Designing an antibody Fv against a replicative helicase loader/inhibitor

The target, a replicative helicase loader/inhibitor from Oscillospiraceae: MTRQEVKRFMAVIRAAYPSFYKDADPGTLRAATELWAKSLAPLSYADAGRALEVLLRQNPYPPTVADVWKAAQQVRSTLRLRRAPVFRLPEKGDEHGTEERH

The starting Fv, with heavy (HC) and light (LC) chains each numbered sequentially: VH: EVQLVESGGGLVQPDGSLRLSCAVSGYSVSDAPWQNWIRQTPGKGLEWVASVHGESLLIYNPSVKGRITISRDGSKNTFYLQMNSLRAEDTAVYYCAKLDYIDDAAAFDVWGQGTLVTVSS VL: DIQLTQSPSSLSASVGDRVTITCRASKSIYLRGKNLLNWYQQKPGRAPKLLIYAASSLQSGVPSRFSGSGSGTHFTLTISSLQPEDFATYYCQQSAYYPFTFGQGTKVEIK

Computed backbone of the complex, before any changes:
Amino acid sequence: MTRQEVKRFMAVIRAAYPSFYKDADPGTLRAATELWAKSLAPLSYADAGRALEVLLRQNPYPPTVADVWKAAQQVRSTLRLRRAPVFRLPEKGDEHGTEERH
Amino acid sequence: EVQLVESGGGLVQPDGSLRLSCAVSGYSVSDAPWQNWIRQTPGKGLEWVASVHGESLLIYNPSVKGRITISRDGSKNTFYLQMNSLRAEDTAVYYCAKLDYIDDAAAFDVWGQGTLVTVSS
Amino acid sequence: DIQLTQSPSSLSASVGDRVTITCRASKSIYLRGKNLLNWYQQKPGRAPKLLIYAASSLQSGVPSRFSGSGSGTHFTLTISSLQPEDFATYYCQQSAYYPFTFGQGTKVEIK
Repeated sequence: MTRQEVKRFMAVIRAAYPSFYKDADPGTLRAATELWAKSLAPLSYADAGRALEVLLRQNPYPPTVADVWKAAQQVRSTLRLRRAPVFRLPEKGDEHGTEERH
Repeated sequence: EVQLVESGGGLVQPDGSLRLSCAVSGYSVSDAPWQNWIRQTPGKGLEWVASVHGESLLIYNPSVKGRITISRDGSKNTFYLQMNSLRAEDTAVYYCAKLDYIDDAAAFDVWGQGTLVTVSS
Repeated sequence: DIQLTQSPSSLSASVGDRVTITCRASKSIYLRGKNLLNWYQQKPGRAPKLLIYAASSLQSGVPSRFSGSGSGTHFTLTISSLQPEDFATYYCQQSAYYPFTFGQGTKVEIK
């Protein structure tokens, strides 16, 4: 994922757990974003979204970086067996809707 | 002071429907910790039924298999349990409860008084 | 699903007694560096009240005679000196995984 994709991904997590993050310091959130961006660089945005769908249904706690990687490995195994539509993360261009079609 | 007050319990026929309400004061359901329904019977004890979190995260106990819908209305500061296709085993006292994080651990920290649902056999 | 089994199902005790209740989980509920087991007290006709969270942490306003301990799959609630208001049913509950589950309860009765 790019740094901007990681920002969007983490924003979805914060929206899913607002009571957990309600007192979070902005500097701490920024530091976490930098760490997650380095750690999750090899993971695609689509795979992160599929991982998050699994994680949101497991327990009431916000996922760690390790949780995301573990869930992503599980989702990749399922994708090799079949291609499934899953939870879609917000895209950079979604607000305009302009795109190439074939 | 946080308070939760259930209403809408009563006697229903098998295969009938009932809607429970939980009126919330002391916090906004829109800003909220997890809103939950928990039921209690003498035979099965306490059983978690459903949670709603944020706008769209709905989690259900598999035991209620698509017969139960949790929802909320921020304008009324209220959340609901819609129960359909009711069975005798759904007879219970139904509590609404707030799940909150206390030192990063989730717990049911505030409960309503409960409302009795009786499904005639 | 994680089954929680409490022991004993009921006990009789006198004021001033030390009471110990156990809760056993069918799978470890250690998650994110915490043992995610809670204890509740319920009196007849009343809703449960939170006593202990994260296995050993005392909820605000709960008397210090209540304590919790344990890890992984084995947990205890202890009342160091039983008071008249402590005669109730006690439940353990896990918050590590969905579905949230409760123990079957332990009734503490006056002897």

Nothing was measured in a lab, and every structure and outcome below was a computed prediction.

Mutant 1. LC L36M replaced a CDR-L1 leucine that rested against target Y61. The substitution was predicted to make the Fv bind about as well as the parent, meaning the best design so far, and was not kept. Methionine also reached Y61, suggesting that either hydrophobic side chain could cover the ring.

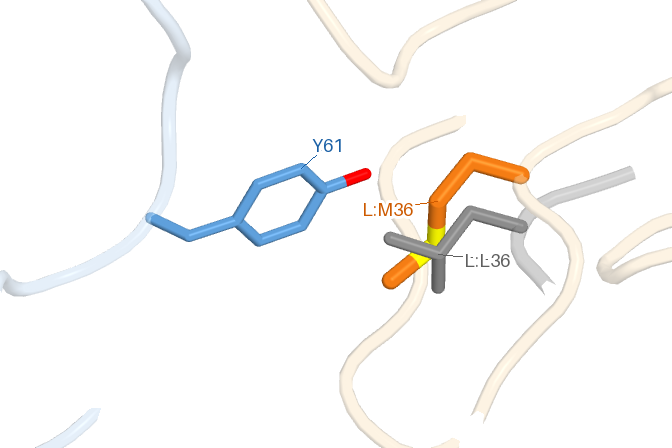
LC L36M beside target Y61, with the old side chain gray, the new one orange and target residues blue. Dashes in these pictures mark polar contacts in a single prediction; a bond that most other predictions lack is treated as absent in the text.

Mutant 2. LC Y98S shortened a CDR-L3 tyrosine that lay along target R57, Q58, N59 and P60 and shared a backbone-to-backbone hydrogen bond with Q58. With serine there, predicted affinity fell sharply. No reliable bound structure emerged. Serine has the same backbone groups, so the likely loss was the ring's broad packing surface.

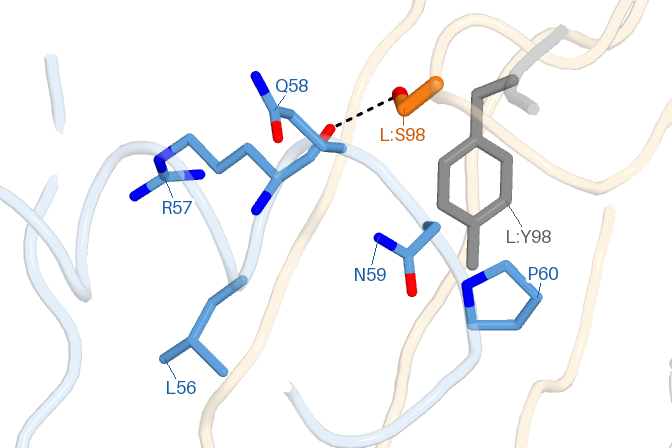
LC Y98S with target L56 through P60.

Mutant 3. LC S95N altered a CDR-L3 serine that hydrogen-bonded to target Y61 through both backbone and side chain. In the model, this left the Fv about as sticky as the parent, which stayed. Asparagine kept a side-chain bond to Y61, while the backbone bond and the contact between LC L31 and Y61 disappeared. The remaining interactions apparently sufficed.

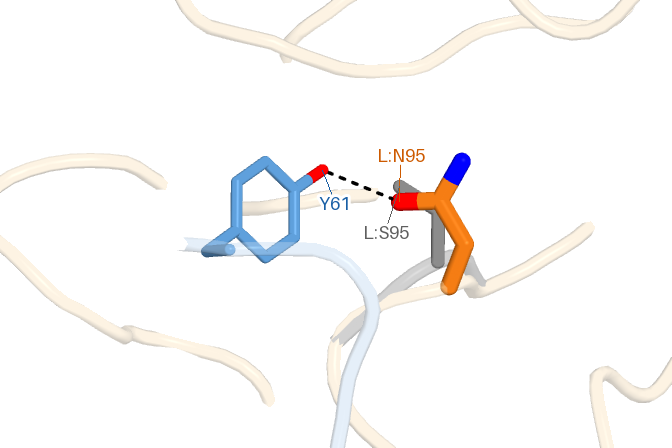
LC S95N near target Y61, with the parent overlaid on the new pose.

Mutant 4. HC A106K changed a CDR-H3 alanine that touched target Y61 and hydrogen-bonded to it through the backbone. The mutant was predicted to be a severely compromised binder. It could not be placed on the target with confidence, perhaps because a long, charged side chain did not fit where a methyl group had sat.

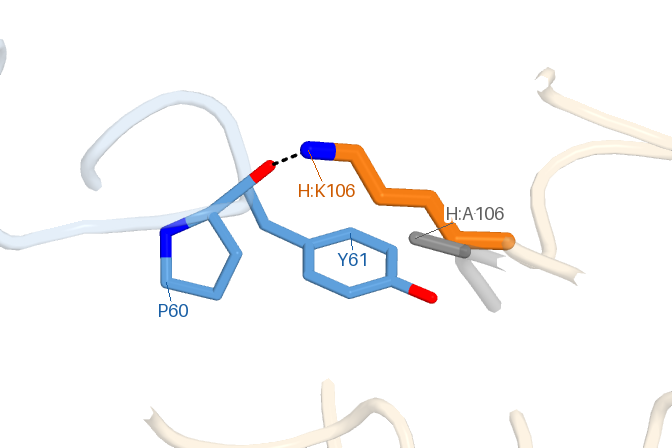
HC A106K with target P60 and Y61.

Mutant 5. HC D104G + LC Y97L replaced an aspartate lying against target F20 and a tyrosine that grazed target Q58 and N59. The pair made little difference to predicted binding and was dropped. Glycine only brushed target F20 and Y61, leucine stayed peripheral, and LC L31 lost its packing against target N59 and Y61. Neither original side chain seemed essential.

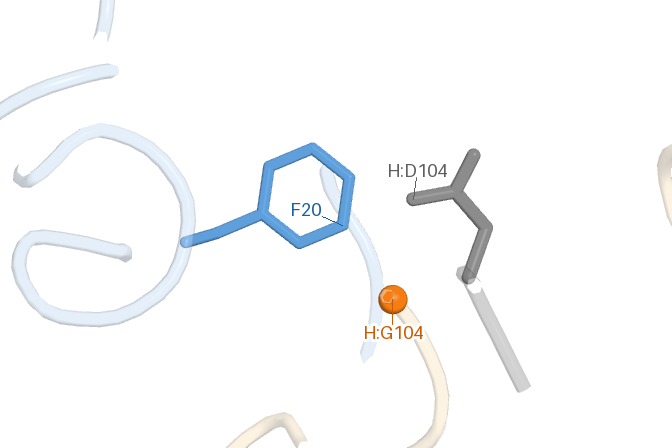
HC D104G beside target F20.

Mutant 6. HC Y101D + LC S95A altered two neighbors of target Y61. The CDR-H3 tyrosine contacted target F20, P60 and Y61 and hydrogen-bonded to the P60 backbone, while the serine bonded to Y61. With both substitutions, computed affinity dropped steeply, and no dependable complex was obtained. Putting a short acid among nonpolar rings was a plausible cause, but alanine also removed a hydrogen-bonding side chain, and the effects could not be separated.

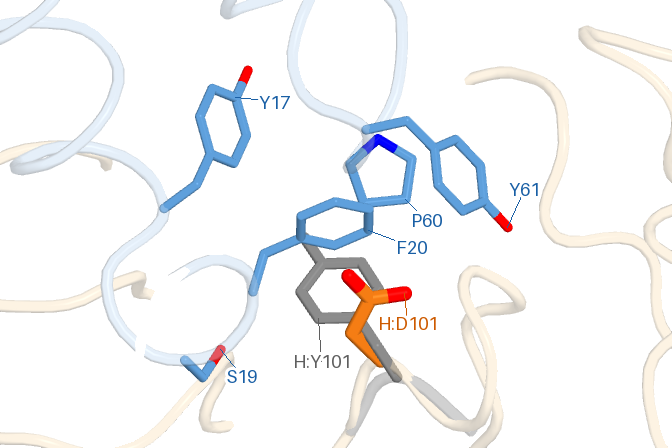
HC Y101D overlaid on the parent's pose, with target Y17, S19, F20, P60 and Y61.

Mutant 7. LC R32M + LC A96N replaced a CDR-L1 arginine and an alanine that only skimmed target Q58, N59 and Y61. The arginine leaned on target Y61, hydrogen-bonded to the P62 backbone and formed a salt bridge with D67. The pair rendered the modelled Fv far less sticky, and its placement became uncertain. Methionine could not supply those polar contacts, and asparagine may have crowded CDR-L3, so either could have been responsible.

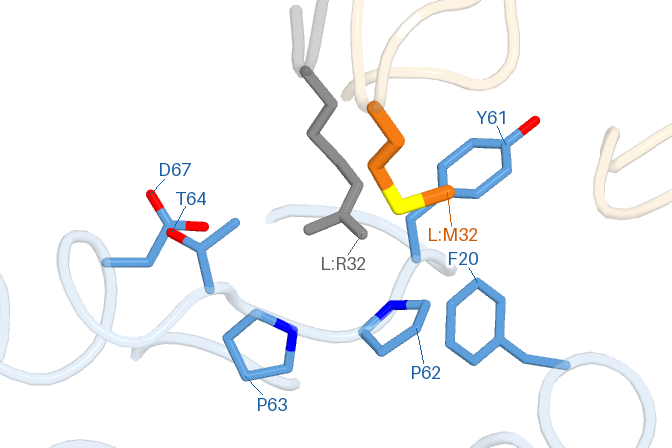
LC R32M with target F20, Y61 through T64, and D67.

Mutant 8. LC L36I + LC S95D changed the leucine covering target Y61 and the serine bonded to it. The mutant behaved in the prediction much like the parent and was not adopted. Isoleucine maintained the packing, and aspartate kept a side-chain hydrogen bond to Y61 without the backbone one. Both positions appeared tolerant when their basic roles were preserved.

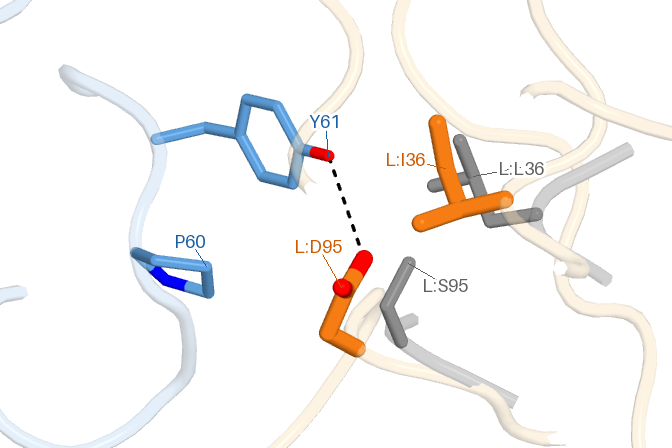
LC L36I + LC S95D with target P60 and Y61.

Mutant 9. HC E55K + LC R32H replaced a CDR-H2 glutamate with no consistent target contact and the arginine that bridged to target D67. Together they were predicted to make the Fv bind better, and this mutant became the parent. Histidine settled against target T64 and hydrogen-bonded to D67, while lysine only brushed target T98. A compact polar ring may have suited this site, although the charge reversal could also have contributed, and neither substitution was tested alone.

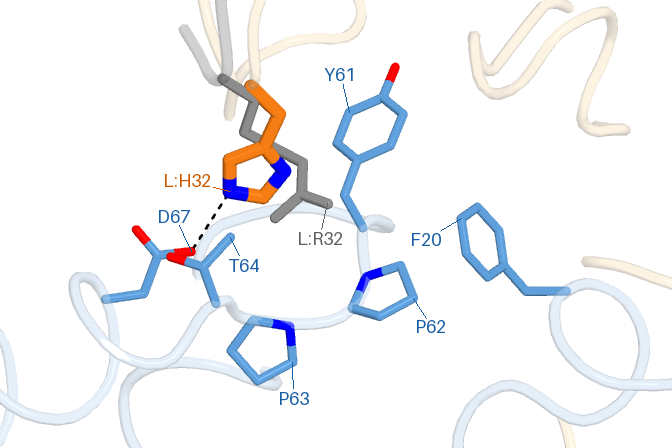
LC R32H with target F20, Y61 through T64, and D67.

Mutant 10. HC L99Y + HC Y101W enlarged two CDR-H3 residues, a leucine that scarcely reached target P60 and the tyrosine set among target F20, P60 and Y61. When the Fv carried both, its expected affinity fell heavily. No trustworthy binding arrangement was found. The larger side chains may have overfilled the space around P60, and tryptophan also lacked the tyrosine's hydroxyl.

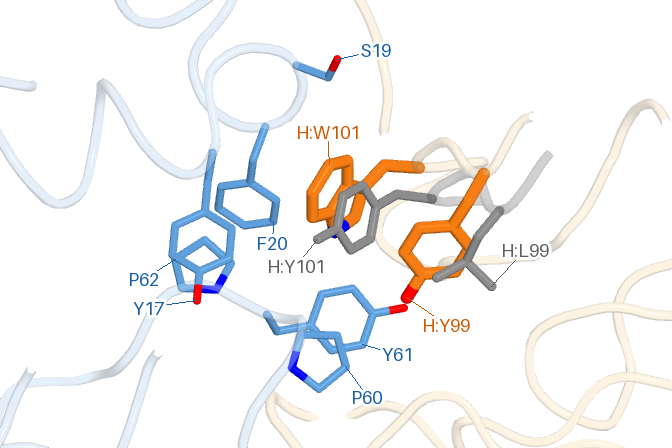
HC L99Y + HC Y101W with target Y17, S19, F20 and P60 through P62.

Mutant 11. LC Y98F removed just the hydroxyl from the tyrosine lying along target R57 through P60. This rendered the Fv stickier in the model, and the substitution was carried forward in the new parent. Phenylalanine kept the same packing partners and the backbone bond to target Q58, so the contacts did not explain the gain. Taken with the serine mutant, the result suggested that the ring mattered and the hydroxyl was dispensable.

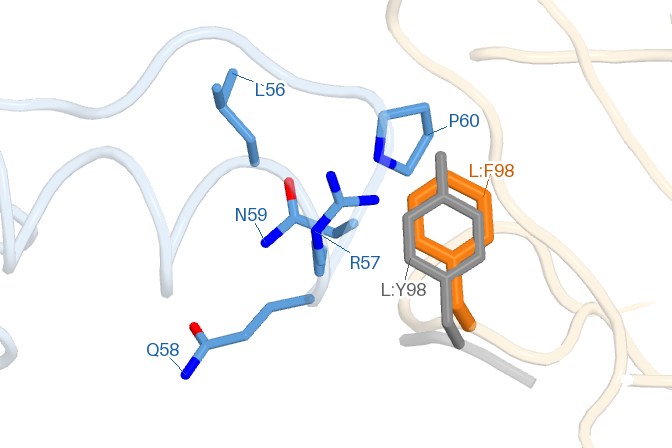
LC Y98F with target L56 through P60.

Mutant 12. LC L31I + LC F100W changed a leucine touching target N59 and Y61 and a phenylalanine resting on target P60. The mutant was computed to be a much poorer binder, with no well-defined position on the target. Because LC L31 had lost contacts at little cost in mutants 3 and 5, crowding by tryptophan seemed the likelier cause, though this was not isolated.

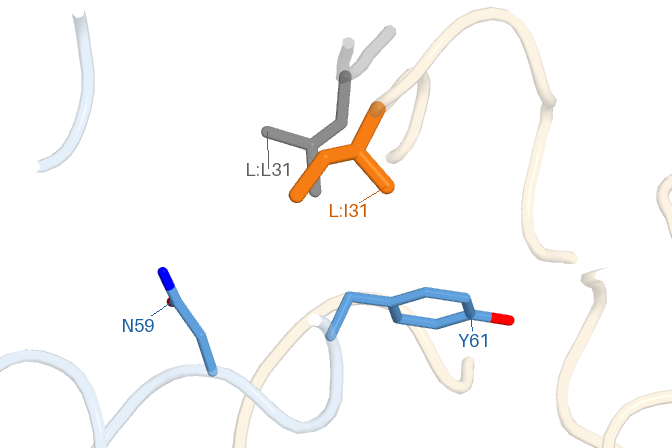
LC L31I with target N59 and Y61.

Mutant 13. HC H53Y + HC I59W altered CDR-H2, where the parent's histidine hydrogen-bonded to the backbone of target A16 and contacted Y17 and P18, and its isoleucine lay against target R57. The pair was predicted to make the Fv bind worse. Tyrosine kept the bond and touched A16 and Y17 but no longer P18, while tryptophan only grazed target L56 and R57. The added bulk apparently fitted less closely at one or both sites.

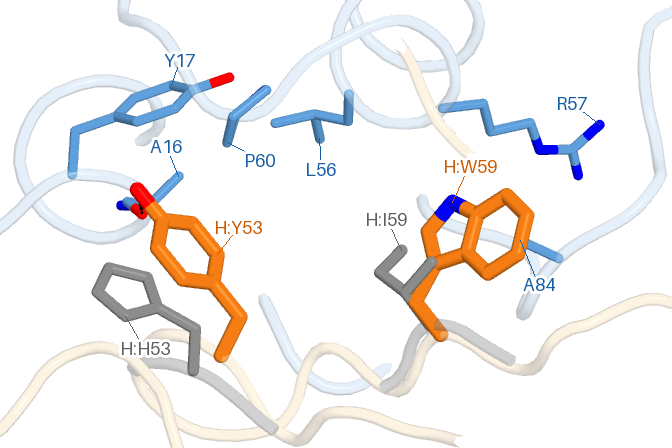
HC H53Y + HC I59W with target A16, Y17, L56, R57, P60 and A84, the parent overlaid on the new pose.

Mutant 14. HC I59K changed only the isoleucine beside target R57. With lysine there, predicted affinity fell far below the parent's. The lysine hydrogen-bonded to the backbone of target L56, but both this position and LC F98 stopped packing against R57. A positive charge next to the arginine was probably unfavorable, and the new bond evidently did not repay the lost packing.

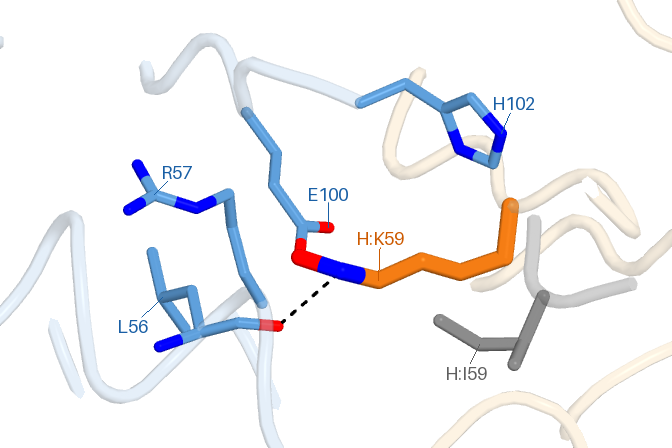
HC I59K with target L56, R57, E100 and H102.

Mutant 15. HC A105P replaced a CDR-H3 alanine in only glancing contact with target Y61. Proline rendered the modelled Fv much less sticky, and no credible complex resulted. So slight a contact could hardly explain the loss. Proline restricts the backbone and may have distorted the loop that presented HC Y101 and HC A106.

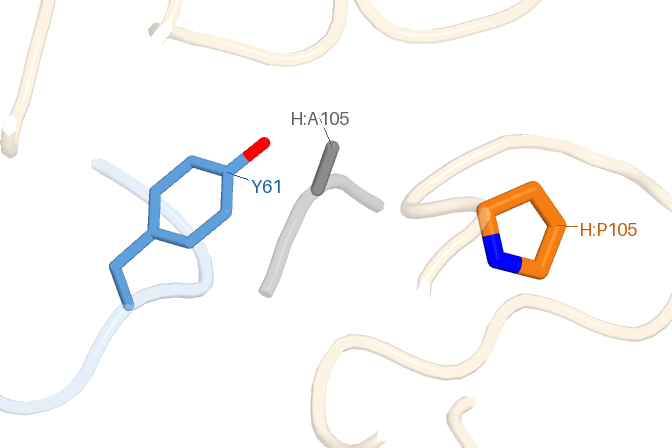
HC A105P overlaid on the parent's pose, beside target Y61.

Mutant 16. HC H53V + HC G54Y replaced the histidine bonded to target A16 and a glycine that skirted target A15 and P18. The mutant behaved as a weaker binder in the prediction. Valine lost the hydrogen bond and only brushed target L56, while tyrosine lay against target V12, A15, A16 and F87. HC P33 also gained contact with target P18, and HC A106 with target P60. The new packing apparently did not offset losing the histidine's interactions or the glycine's flexibility.

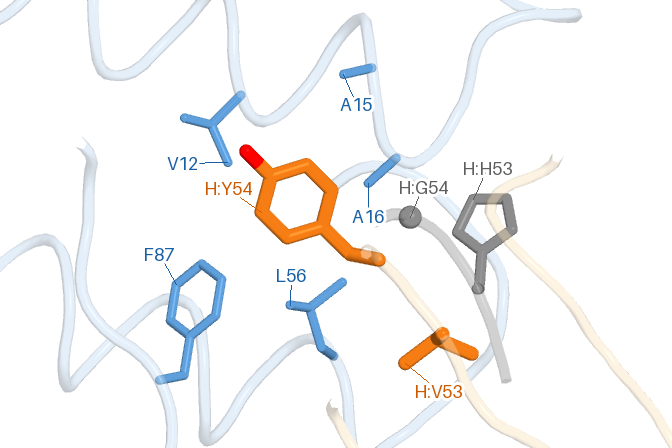
HC H53V + HC G54Y with target V12, A15, A16, L56 and F87, the parent overlaid on the new pose.

The best design was mutant 11, carrying HC E55K + LC R32H + LC Y98F. It was predicted to bind far better than the starting Fv, with moderate confidence in its modelled interface.

Its sequence: VH: EVQLVESGGGLVQPDGSLRLSCAVSGYSVSDAPWQNWIRQTPGKGLEWVASVHGKSLLIYNPSVKGRITISRDGSKNTFYLQMNSLRAEDTAVYYCAKLDYIDDAAAFDVWGQGTLVTVSS VL: DIQLTQSPSSLSASVGDRVTITCRASKSIYLHGKNLLNWYQQKPGRAPKLLIYAASSLQSGVPSRFSGSGSGTHFTLTISSLQPEDFATYYCQQSAYFPFTFGQGTKVEIK

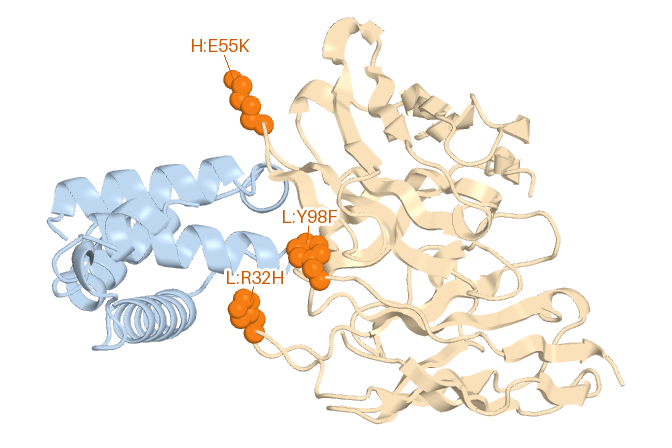
The final complex, with the target pale blue, the Fv pale orange and side chains that differ from the start as orange spheres.

Overall, the predictions favored a close fit around target P60 and Y61. Aromatic side chains at HC W34, HC Y101, LC F98 and LC F100 surrounded the proline, with phenylalanine preferred at LC 98. Target Y61 was well served by a small residue at HC 106, a hydrophobic one at LC 36 and a hydrogen-bonding one at LC 95.

Around this core, the predictions favored isoleucine at HC 59 against target R57, histidine at HC 53 against target A16 through P18, and histidine at LC 32 reaching target T64 and D67, the last in combination with lysine at HC 55. They disfavored lysine at HC 59 or HC 106, proline at HC 105 and loss of the ring at LC 98. Paired substitutions that brought larger aromatics beside target P60 or into CDR-H2 also lowered predicted binding, even when they added contacts.